# Side-chain swaps in a nanobody against a carrier domain

The target was a carrier domain-containing protein from Streptomycetaceae.

Target sequence: MSVAFNLLMQILMETFGLPKRNLHPDATFAELEMDSLSLTELSVLIEEHTGLQMSPFRVKITLTEAADLVDDAADEYLDRMAAAEQEQQRVATARARA

Starting nanobody, numbered sequentially along the chain: QVQLVESGGGLVQPGGSLRLSCVASGFTSFLFSISDMGWFRQAPGKEREGLSRIAGGDSGTTSYSDSVKGRFTISRDNAKNTVYLQMNSLKPEDTAVYYCARVRGGGIPDDGRHYWGQGTQVTVSS

Backbone model:
């Protein structure tokens, strides 16, 4: 299981009180009886744990699909941070040589 | 705000051991734990050489270059946002600046997307 999937499991169990036996990879949020307000709350909790701003999940996606979306967002965020730091280092090096 | 800071370098005699640490600041524990991390080195006048990689996520799969396999061990502690390189049976040819990096792509070679630490000097000399 991915780190993102384990994080989702933790939040769903600890904050939403969902029984662990219901939290399998193919379960959808609709099957877990979560509505759009609950999914908005979930997106806030994910941001608190990860620093990632994400749109709320759709009710018809599975827990695996949600975890994949978190992993994709994390990769994109880290790539953007690395690119920005490389540009700042390039600028700093150019100024030091001038 | 992401910084990779290596420590643990120094002077050691041939046959000795060192343990390098690399702390990743500016990462949440989640973001660090999914990051592939690696160790590299560069000796004066040579190209930077990839030594070892440790995958992020549940895999934790490690790989090593032939030059260090069996002597060096990479590990990580995701709770401390830290990756380690245990270096045993050190030889004078291991003398170099050692860098950690967040690695992108399928291999150790730098494809321009790696994010680098500042480096720590390791000198193996009698």
């Amino acid at each position: 299981m991915s780190v993102a999937f384990n994080l989702l499991m933790q939040i769903l169990m600890e904050t939403f009180g969902l029984p662990k036996r219901n939290l399998h990879p193919d379960a959808t949020f609709a099957e877990l009886e979560m509505d759009s307000l609950s999914l908005t709350e979930l997106s806030v909790l994910i941001e608190e744990h990860t620093g990632l701003q994400m749109s709320p999940f759709r009710v018809k996606i599975t827990l695996t699909e949600a975890a994949d979306l978190v992993d994709d967002a994390a990769d994109e965020y880290l790539d953007r941070m690395a690119a920005a730091e490389q540009e700042q280092q390039r600028v700093a090096t150019a100024r030091a040589r001038a | 705000q992401v910084q990779l800071v290596e420590s643990g370098g120094g002077l050691v005699q041939p046959g000795g051991s060192l343990r390098l640490s690399c702390v990743a600041s500016g990462f949440t524990s989640f973001l660090f734990s999914i990051s592939d991390m690696g160790w590299f080195r560069q000796a004066p006048g040579k190209e930077r050489e990839g030594l070892s990689r440790i995958a992020g996520g549940d895999s934790g799969t490690t790989s090593y270059s032939d030059s260090v396999k069996g002597r060096f061990t990479i590990s990580r502690d995701n709770a401390k946002n830290t990756v380690y390189l245990q270096m045993n049976s050190l030889k004078p040819e291991d003398t170099a600046v050692y860098y950690c990096a967040r690695v992108r792509g399928g291999g150790i070679p730098d494809d321009g997307r790696h994010y680098w630490g500042q480096g720590t000097q390791v000198t193996v000399s009698s």

Every structure and outcome here is a model's prediction, and none was checked by experiment.

## Round 1

We began with two binder swaps, leucine 31 to phenylalanine and arginine 104 to lysine. Leu31, in CDR1, nestled among target Leu52, Ala74, Tyr77 and Leu78, while Arg104, in CDR3, formed a salt bridge with target Asp79.

The pair was predicted to be very harmful, so the starting design remained the parent, our running best. The variant could not be placed reliably. Perhaps the ring was too bulky for leucine's niche, although lysine's shorter reach could also have mattered.

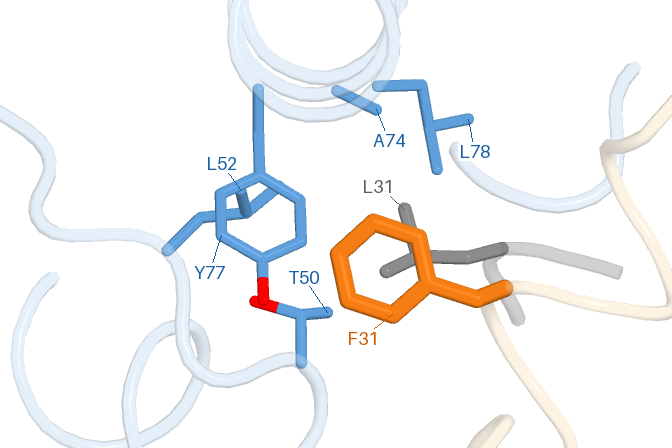
Leucine 31 to phenylalanine, with the old side chain gray, the new one orange, and target residues including Leu52, Tyr77 and Leu78 blue. Throughout, dashed lines are the polar contacts of just the one model drawn; the description keeps to bonds found in a majority of the models.

## Round 2

Next came serine 35 to tyrosine and arginine 104 to tyrosine. Ser35, in CDR1, only grazed target Leu78, and Arg104 paired with target Asp79.

This variant was inferior by the score, and its placement was uncertain. Removing a positive charge beside an acidic residue was a plausible cause, as was crowding at position 35.

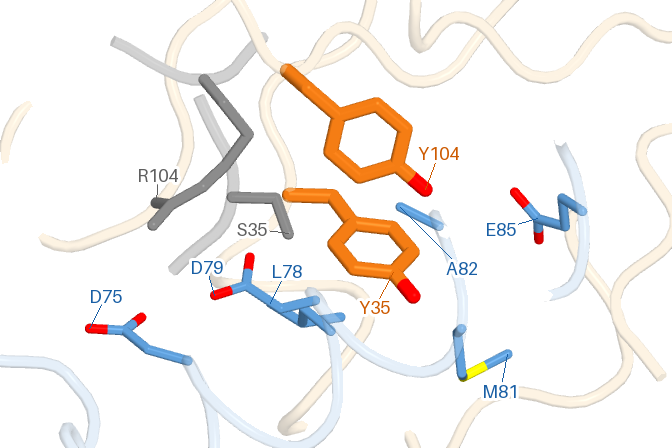
Serine 35 to tyrosine and arginine 104 to tyrosine, near target Asp75, Leu78 and Asp79.

## Round 3

This round combined phenylalanine 30 to threonine with aspartate 58 to threonine. Phe30, in CDR1, lay against target Val3, Ala4, Leu7, Thr50 and Val70. Asp58, in CDR2, hydrogen-bonded to the backbone of target Met1.

These swaps were expected to reduce affinity sharply, and no dependable complex emerged. A small, polar threonine probably could not cover the largely hydrophobic patch beneath the ring.

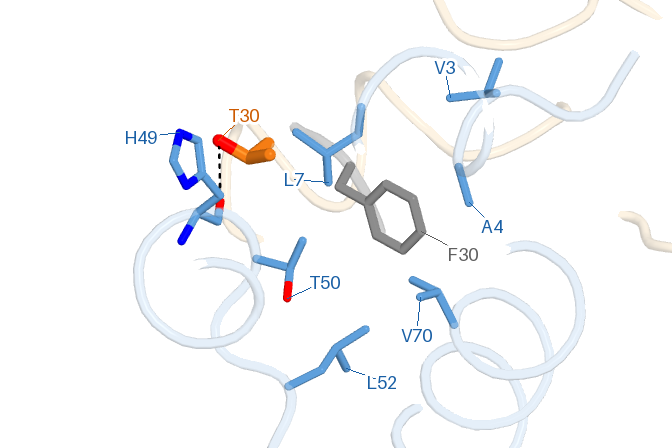
Phenylalanine 30 to threonine, among target Val3, Leu7, Thr50 and Val70.

## Round 4

What about position 58 alone? Aspartate 58 to valine replaced the side chain that bonded to target Met1.

The swap was predicted to be harmless but no real gain, and the parent stayed. Val58 just brushed target Met1, Val3 and Asn6. The hydrogen bond thus looked dispensable, which pointed toward Phe30 as the larger loss in the previous round.

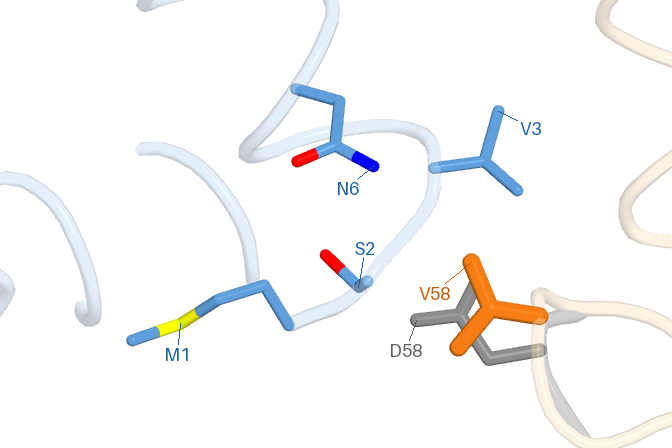
Aspartate 58 to valine, beside target Met1, Val3 and Asn6.

## Round 5

Arginine 113 to phenylalanine changed a CDR3 residue with no lasting hold on the target.

By the score it was level with the parent, which was retained. Phe113 skimmed target Gln86, and binder Tyr115 gained a hydrogen bond to the backbone of target Ala82, while framework Val2 lost touch with target Met81. These small changes may have cancelled out.

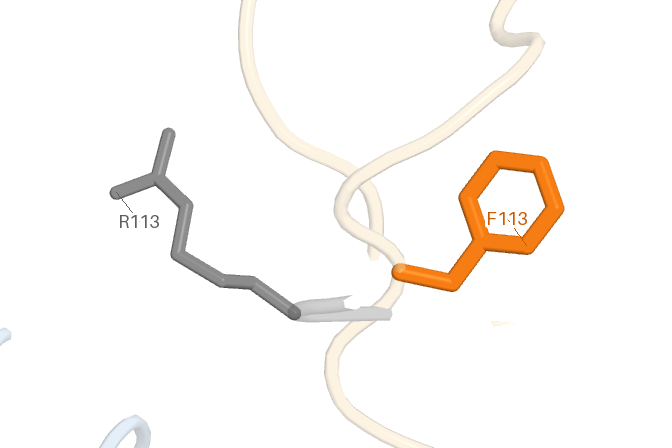
Arginine 113 to phenylalanine, with the old binder overlaid on the new pose.

## Round 6

Leucine 31 to phenylalanine returned, now with serine 33 to tyrosine. In CDR1, Leu31 sat among target Leu52, Ala74, Tyr77 and Leu78, and Ser33 rested on target Val3.

The result was far inferior by the score, with no trustworthy placement. Both Phe31 variants had now fared badly, suggesting limited room there, though neither isolated that swap.

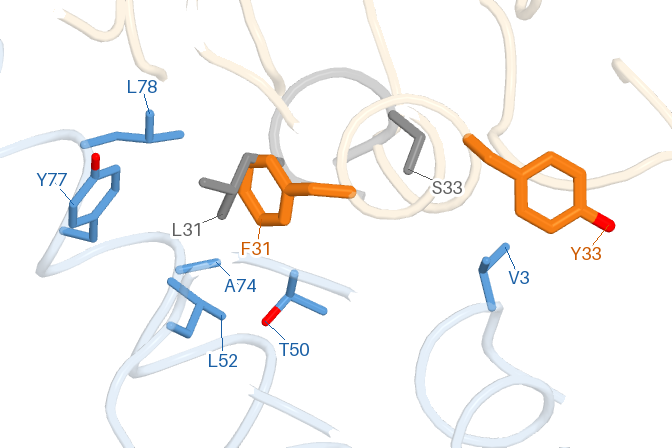
Leucine 31 to phenylalanine and serine 33 to tyrosine, with target Val3, Leu52, Tyr77 and Leu78.

## Round 7

Here we had isoleucine 34 to methionine and aspartate 58 to glycine. Ile34, in CDR1, touched target Val3, and Asp58 bonded to target Met1.

Together they were predicted to be harmful. The binding geometry was unresolved, so contacts offered no explanation. Both swaps added flexibility, which might have loosened the loops.

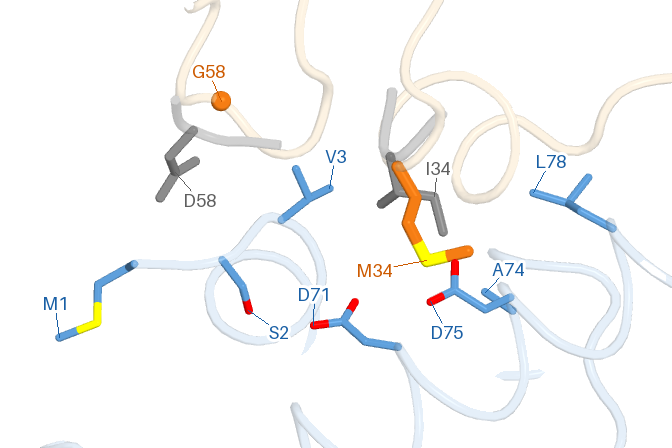
Isoleucine 34 to methionine and aspartate 58 to glycine, overlaid on the parent's pose near target Met1, Val3 and Ala74.

## Round 8

Serine 33 to phenylalanine came with arginine 104 to leucine, replacing the binder's partners for target Val3 and Asp79, respectively.

A large reduction in affinity was expected, and the model settled on no convincing arrangement. Leucine could not form the salt bridge, and a ring at 33 may have been too large. Either could have been responsible.

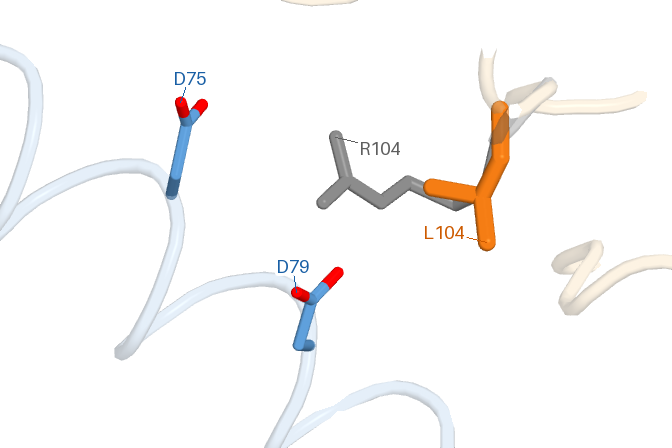
Arginine 104 to leucine, overlaid on the parent's pose beside target Asp75 and Asp79.

## Round 9

Aspartate 58 to glycine appeared again, alongside tyrosine 115 to arginine. Asp58 reached target Met1, while Tyr115, in CDR3, leaned on target Ala82 and Glu85.

The combination was inferior by the score and could not be positioned with confidence. You might have imagined arginine pairing with target Glu85, but any such attraction apparently failed to offset the costs.

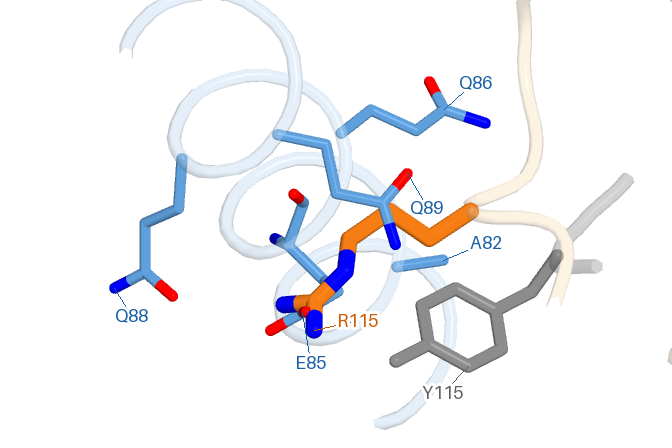
Tyrosine 115 to arginine, overlaid on the parent's pose near target Ala82, Glu85 and Gln86.

## Round 10

Then came serine 33 to valine and arginine 113 to glutamate. Ser33 lay against target Val3, and Arg113 had no regular partner.

The pair was expected to enhance affinity, and it became the new parent. Val33 still met target Val3, plausibly making a better hydrophobic match without a ring's bulk. Glu113 sat near target Asp79, a like-charge encounter that hardly explained a gain. Neither swap was tested alone.

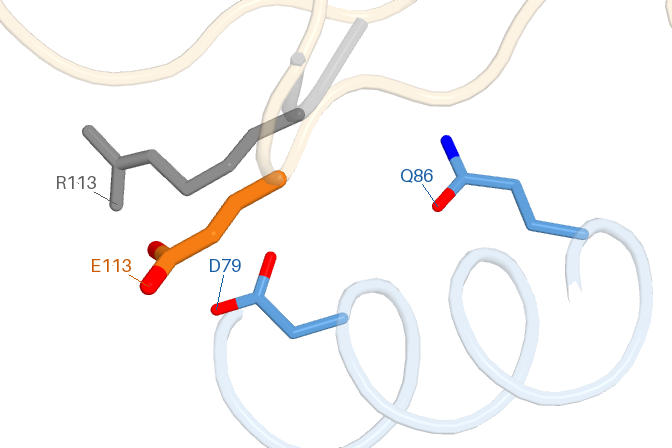
Arginine 113 to glutamate, with target Asp79 and Gln86.

## Round 11

On that parent, CDR3 received aspartate 110 to valine and glutamate 113 to leucine. Asp110 made no persistent contact, and Glu113 was close to target Asp79.

The change was predicted to be harmful and was dropped. Val110 stayed off the target, Leu113 grazed target Ala82 and Gln86, and binder Tyr115 lost contact with target Glu85. Relieving the apparent repulsion was not enough, perhaps because the new hydrophobic groups found little to cover.

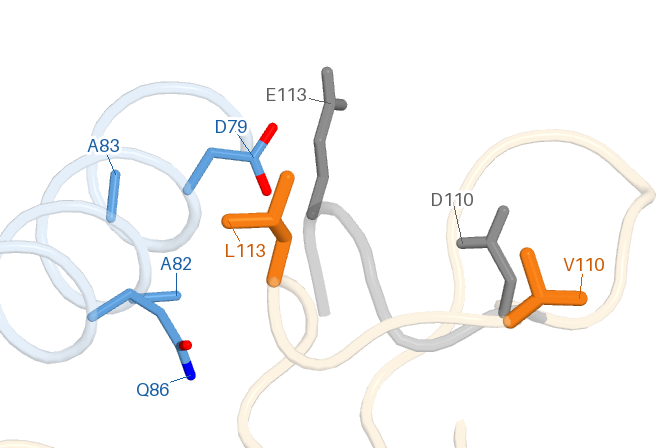
Aspartate 110 to valine and glutamate 113 to leucine, with target Asp79, Ala82 and Gln86.

## Round 12

Two conservative swaps followed, isoleucine 34 to valine and isoleucine 108 to leucine. Ile34 touched target Val3, whereas Ile108, in CDR3, had no stable contact.

This variant was superior by the score, and both swaps were carried forward. Val34 kept the contact with target Val3, and Leu108 remained unengaged. The contacts left the gain unexplained, though a subtle change in loop fit was possible.

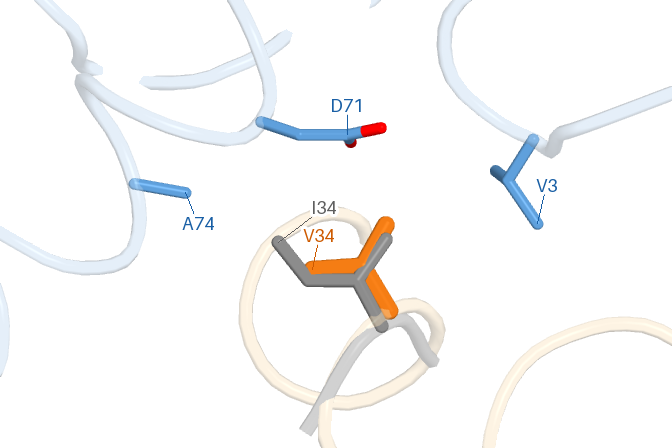
Isoleucine 34 to valine, near target Val3, Asp71 and Ala74.

## Round 13

Tyrosine 115 to isoleucine came alone. In this parent, the ring rested on target Leu78 and Ala82.

The swap was predicted to be helpful and joined the parent. Ile115 held the same partners, and the backbone of binder Gly112 gained a hydrogen bond to target Gln86. A compact aliphatic side chain seemed to suit this nonpolar stretch of helix.

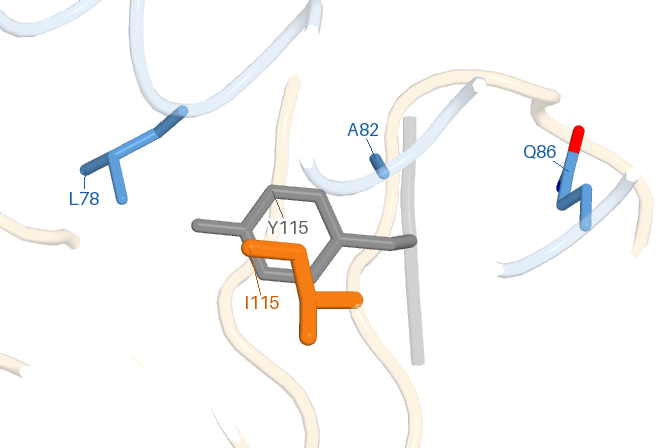
Tyrosine 115 to isoleucine, with target Leu78, Ala82 and Gln86.

## Round 14

Now we came to arginine 102 to tyrosine. This CDR3 arginine formed salt bridges with target Asp75 and Asp79 and lay across target Leu78.

The swap was expected to reduce affinity, so arginine stayed. Tyr102 touched target Leu78, Met81 and Ala82 and hydrogen-bonded to the Leu78 backbone. But the salt bridges vanished, and binder Leu31, Gly112 and Ile115 lost their respective contacts with target Leu52, Gln86 and Leu78. The added packing apparently could not repay those losses.

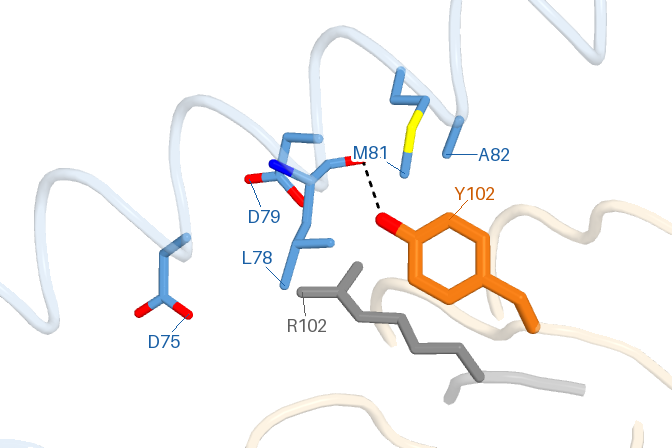
Arginine 102 to tyrosine, beside target Asp75, Leu78, Asp79 and Met81.

## Round 15

Proline 109 to glycine altered a CDR3 residue that did not consistently touch the target.

It was superior by the score and gave us a new parent. Gly109 found no target partner either, and the bond from binder Gly112 to target Gln86 disappeared. Contacts did not explain the gain; a freer backbone may have let the loop settle more comfortably.

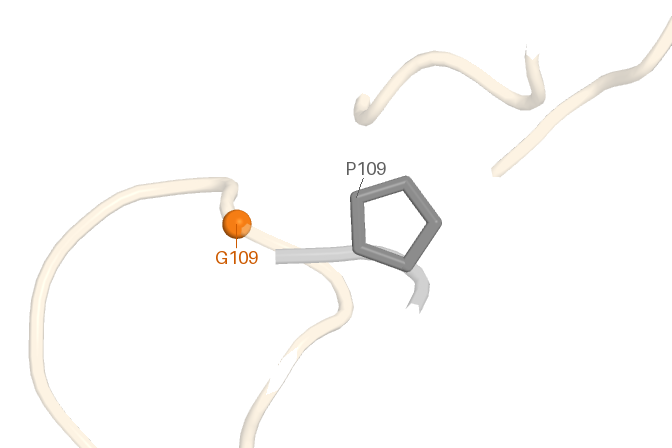
Proline 109 to glycine, with the old binder overlaid on the new pose.

## Round 16

Threonine 28 to isoleucine was paired with arginine 102 to isoleucine. Thr28, in CDR1, touched target Thr50 and hydrogen-bonded to its backbone. Arg102 engaged target Leu78 and Asp79.

Predicted to be harmful, the pair was set aside. Ile28 kept the packing but had no hydroxyl for the bond, and Ile102 lost hold of the target. Binder Arg104 shifted toward target Leu78 and the Asp75 backbone, and binder Gly112 regained target Gln86. The lost polar interactions probably outweighed those adjustments.

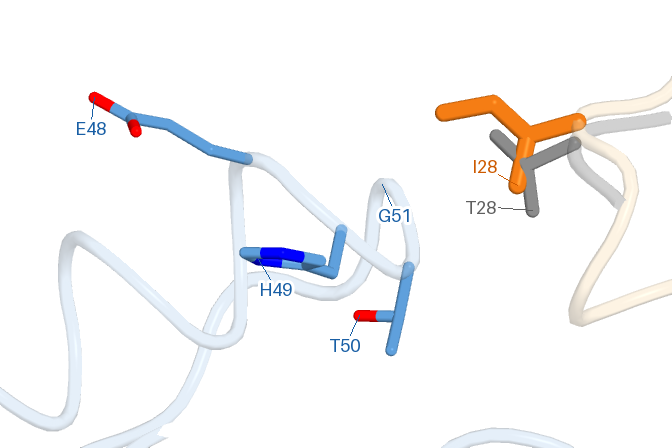
Threonine 28 to isoleucine, near target His49, Thr50 and Gly51.

## Round 17

Phenylalanine 30 to leucine came with arginine 102 to tyrosine. Phe30 covered the patch around target Val3, Leu7 and Val70, and Arg102 bridged to target Asp79.

Affinity was expected to fall steeply, and no reliable pose was found. Tyr102 alone had done less damage on an earlier parent, hinting that even hydrophobic leucine was a poor substitute for the ring.

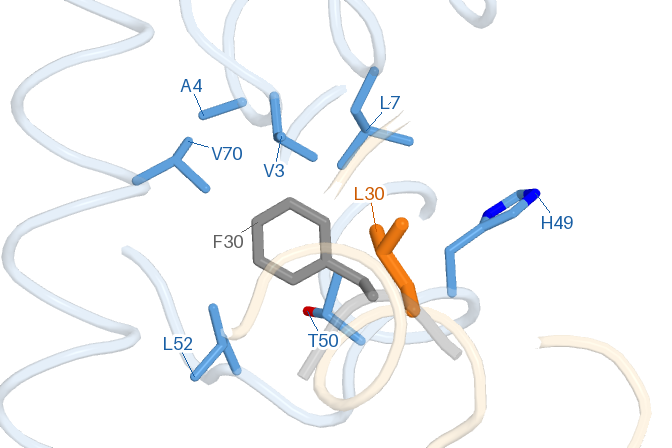
Phenylalanine 30 to leucine, among target Val3, Leu7, Thr50 and Val70.

## Round 18

Aspartate 58 to serine accompanied a reversal, isoleucine 115 to tyrosine. By now Asp58 only brushed target Met1, Val3 and Asn6, while Ile115 rested on target Leu78 and Ala82.

The variant was far inferior by the score. Ser58 had no lasting contact, while Tyr115 added target Met81 and Glu85 as partners, hydrogen-bonding to the latter. Among other shifts, binder Arg102 lost its bridge to target Asp79, and binder Leu31 left target Leu52. The ring may have displaced more valuable interactions, though serine could have contributed.

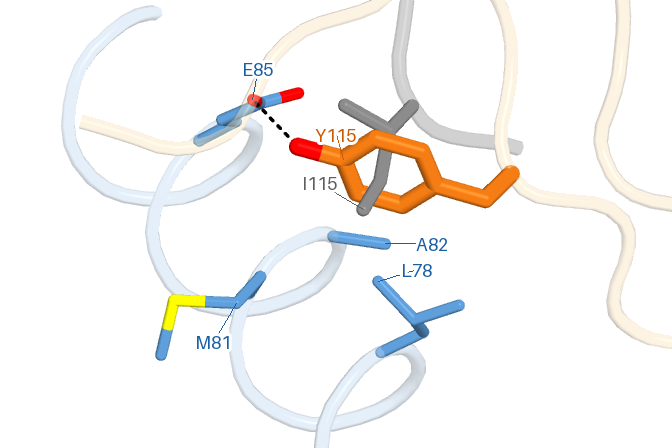
Isoleucine 115 to tyrosine, with target Leu78, Met81, Ala82 and Glu85.

## What this target wanted

The best design was the parent from round 15, far superior to the start by the score and with a confidently predicted interface. Its new residues were Val33, Val34, Leu108, Gly109, Glu113 and Ile115.

Final sequence: QVQLVESGGGLVQPGGSLRLSCVASGFTSFLFVVSDMGWFRQAPGKEREGLSRIAGGDSGTTSYSDSVKGRFTISRDNAKNTVYLQMNSLKPEDTAVYYCARVRGGGLGDDGEHIWGQGTQVTVSS

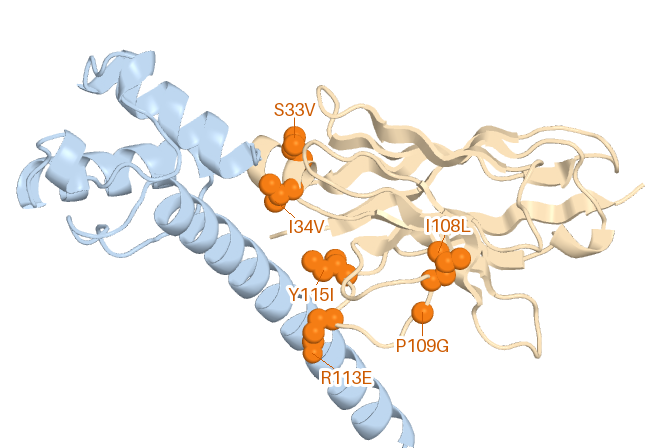
The final complex, with the target pale blue, the binder pale orange and side chains that differ from the start as orange spheres.

So what should you take away? The predictions favored a closely fitted, hydrophobic CDR1: aromatic Phe30 on the patch around target Leu7 and Val70, Leu31 between target Leu52 and the helix bearing Leu78, and compact valines at 33 and 34 against target Val3. Binder Phe27 and Val2 added packing, and Thr28 offered a hydrogen bond to the target backbone.

In CDR3, they favored arginines at 102 and 104 facing target Asp75 and Asp79, an aliphatic Ile115 on target Leu78 and Ala82, and glycine over proline at 109.

They argued against rings at binder positions 31 and 33, shrinking Phe30, and replacing either arginine, although most of that evidence came from paired swaps. Extra contacts were no bargain when a salt bridge to the acidic helix was lost along the way.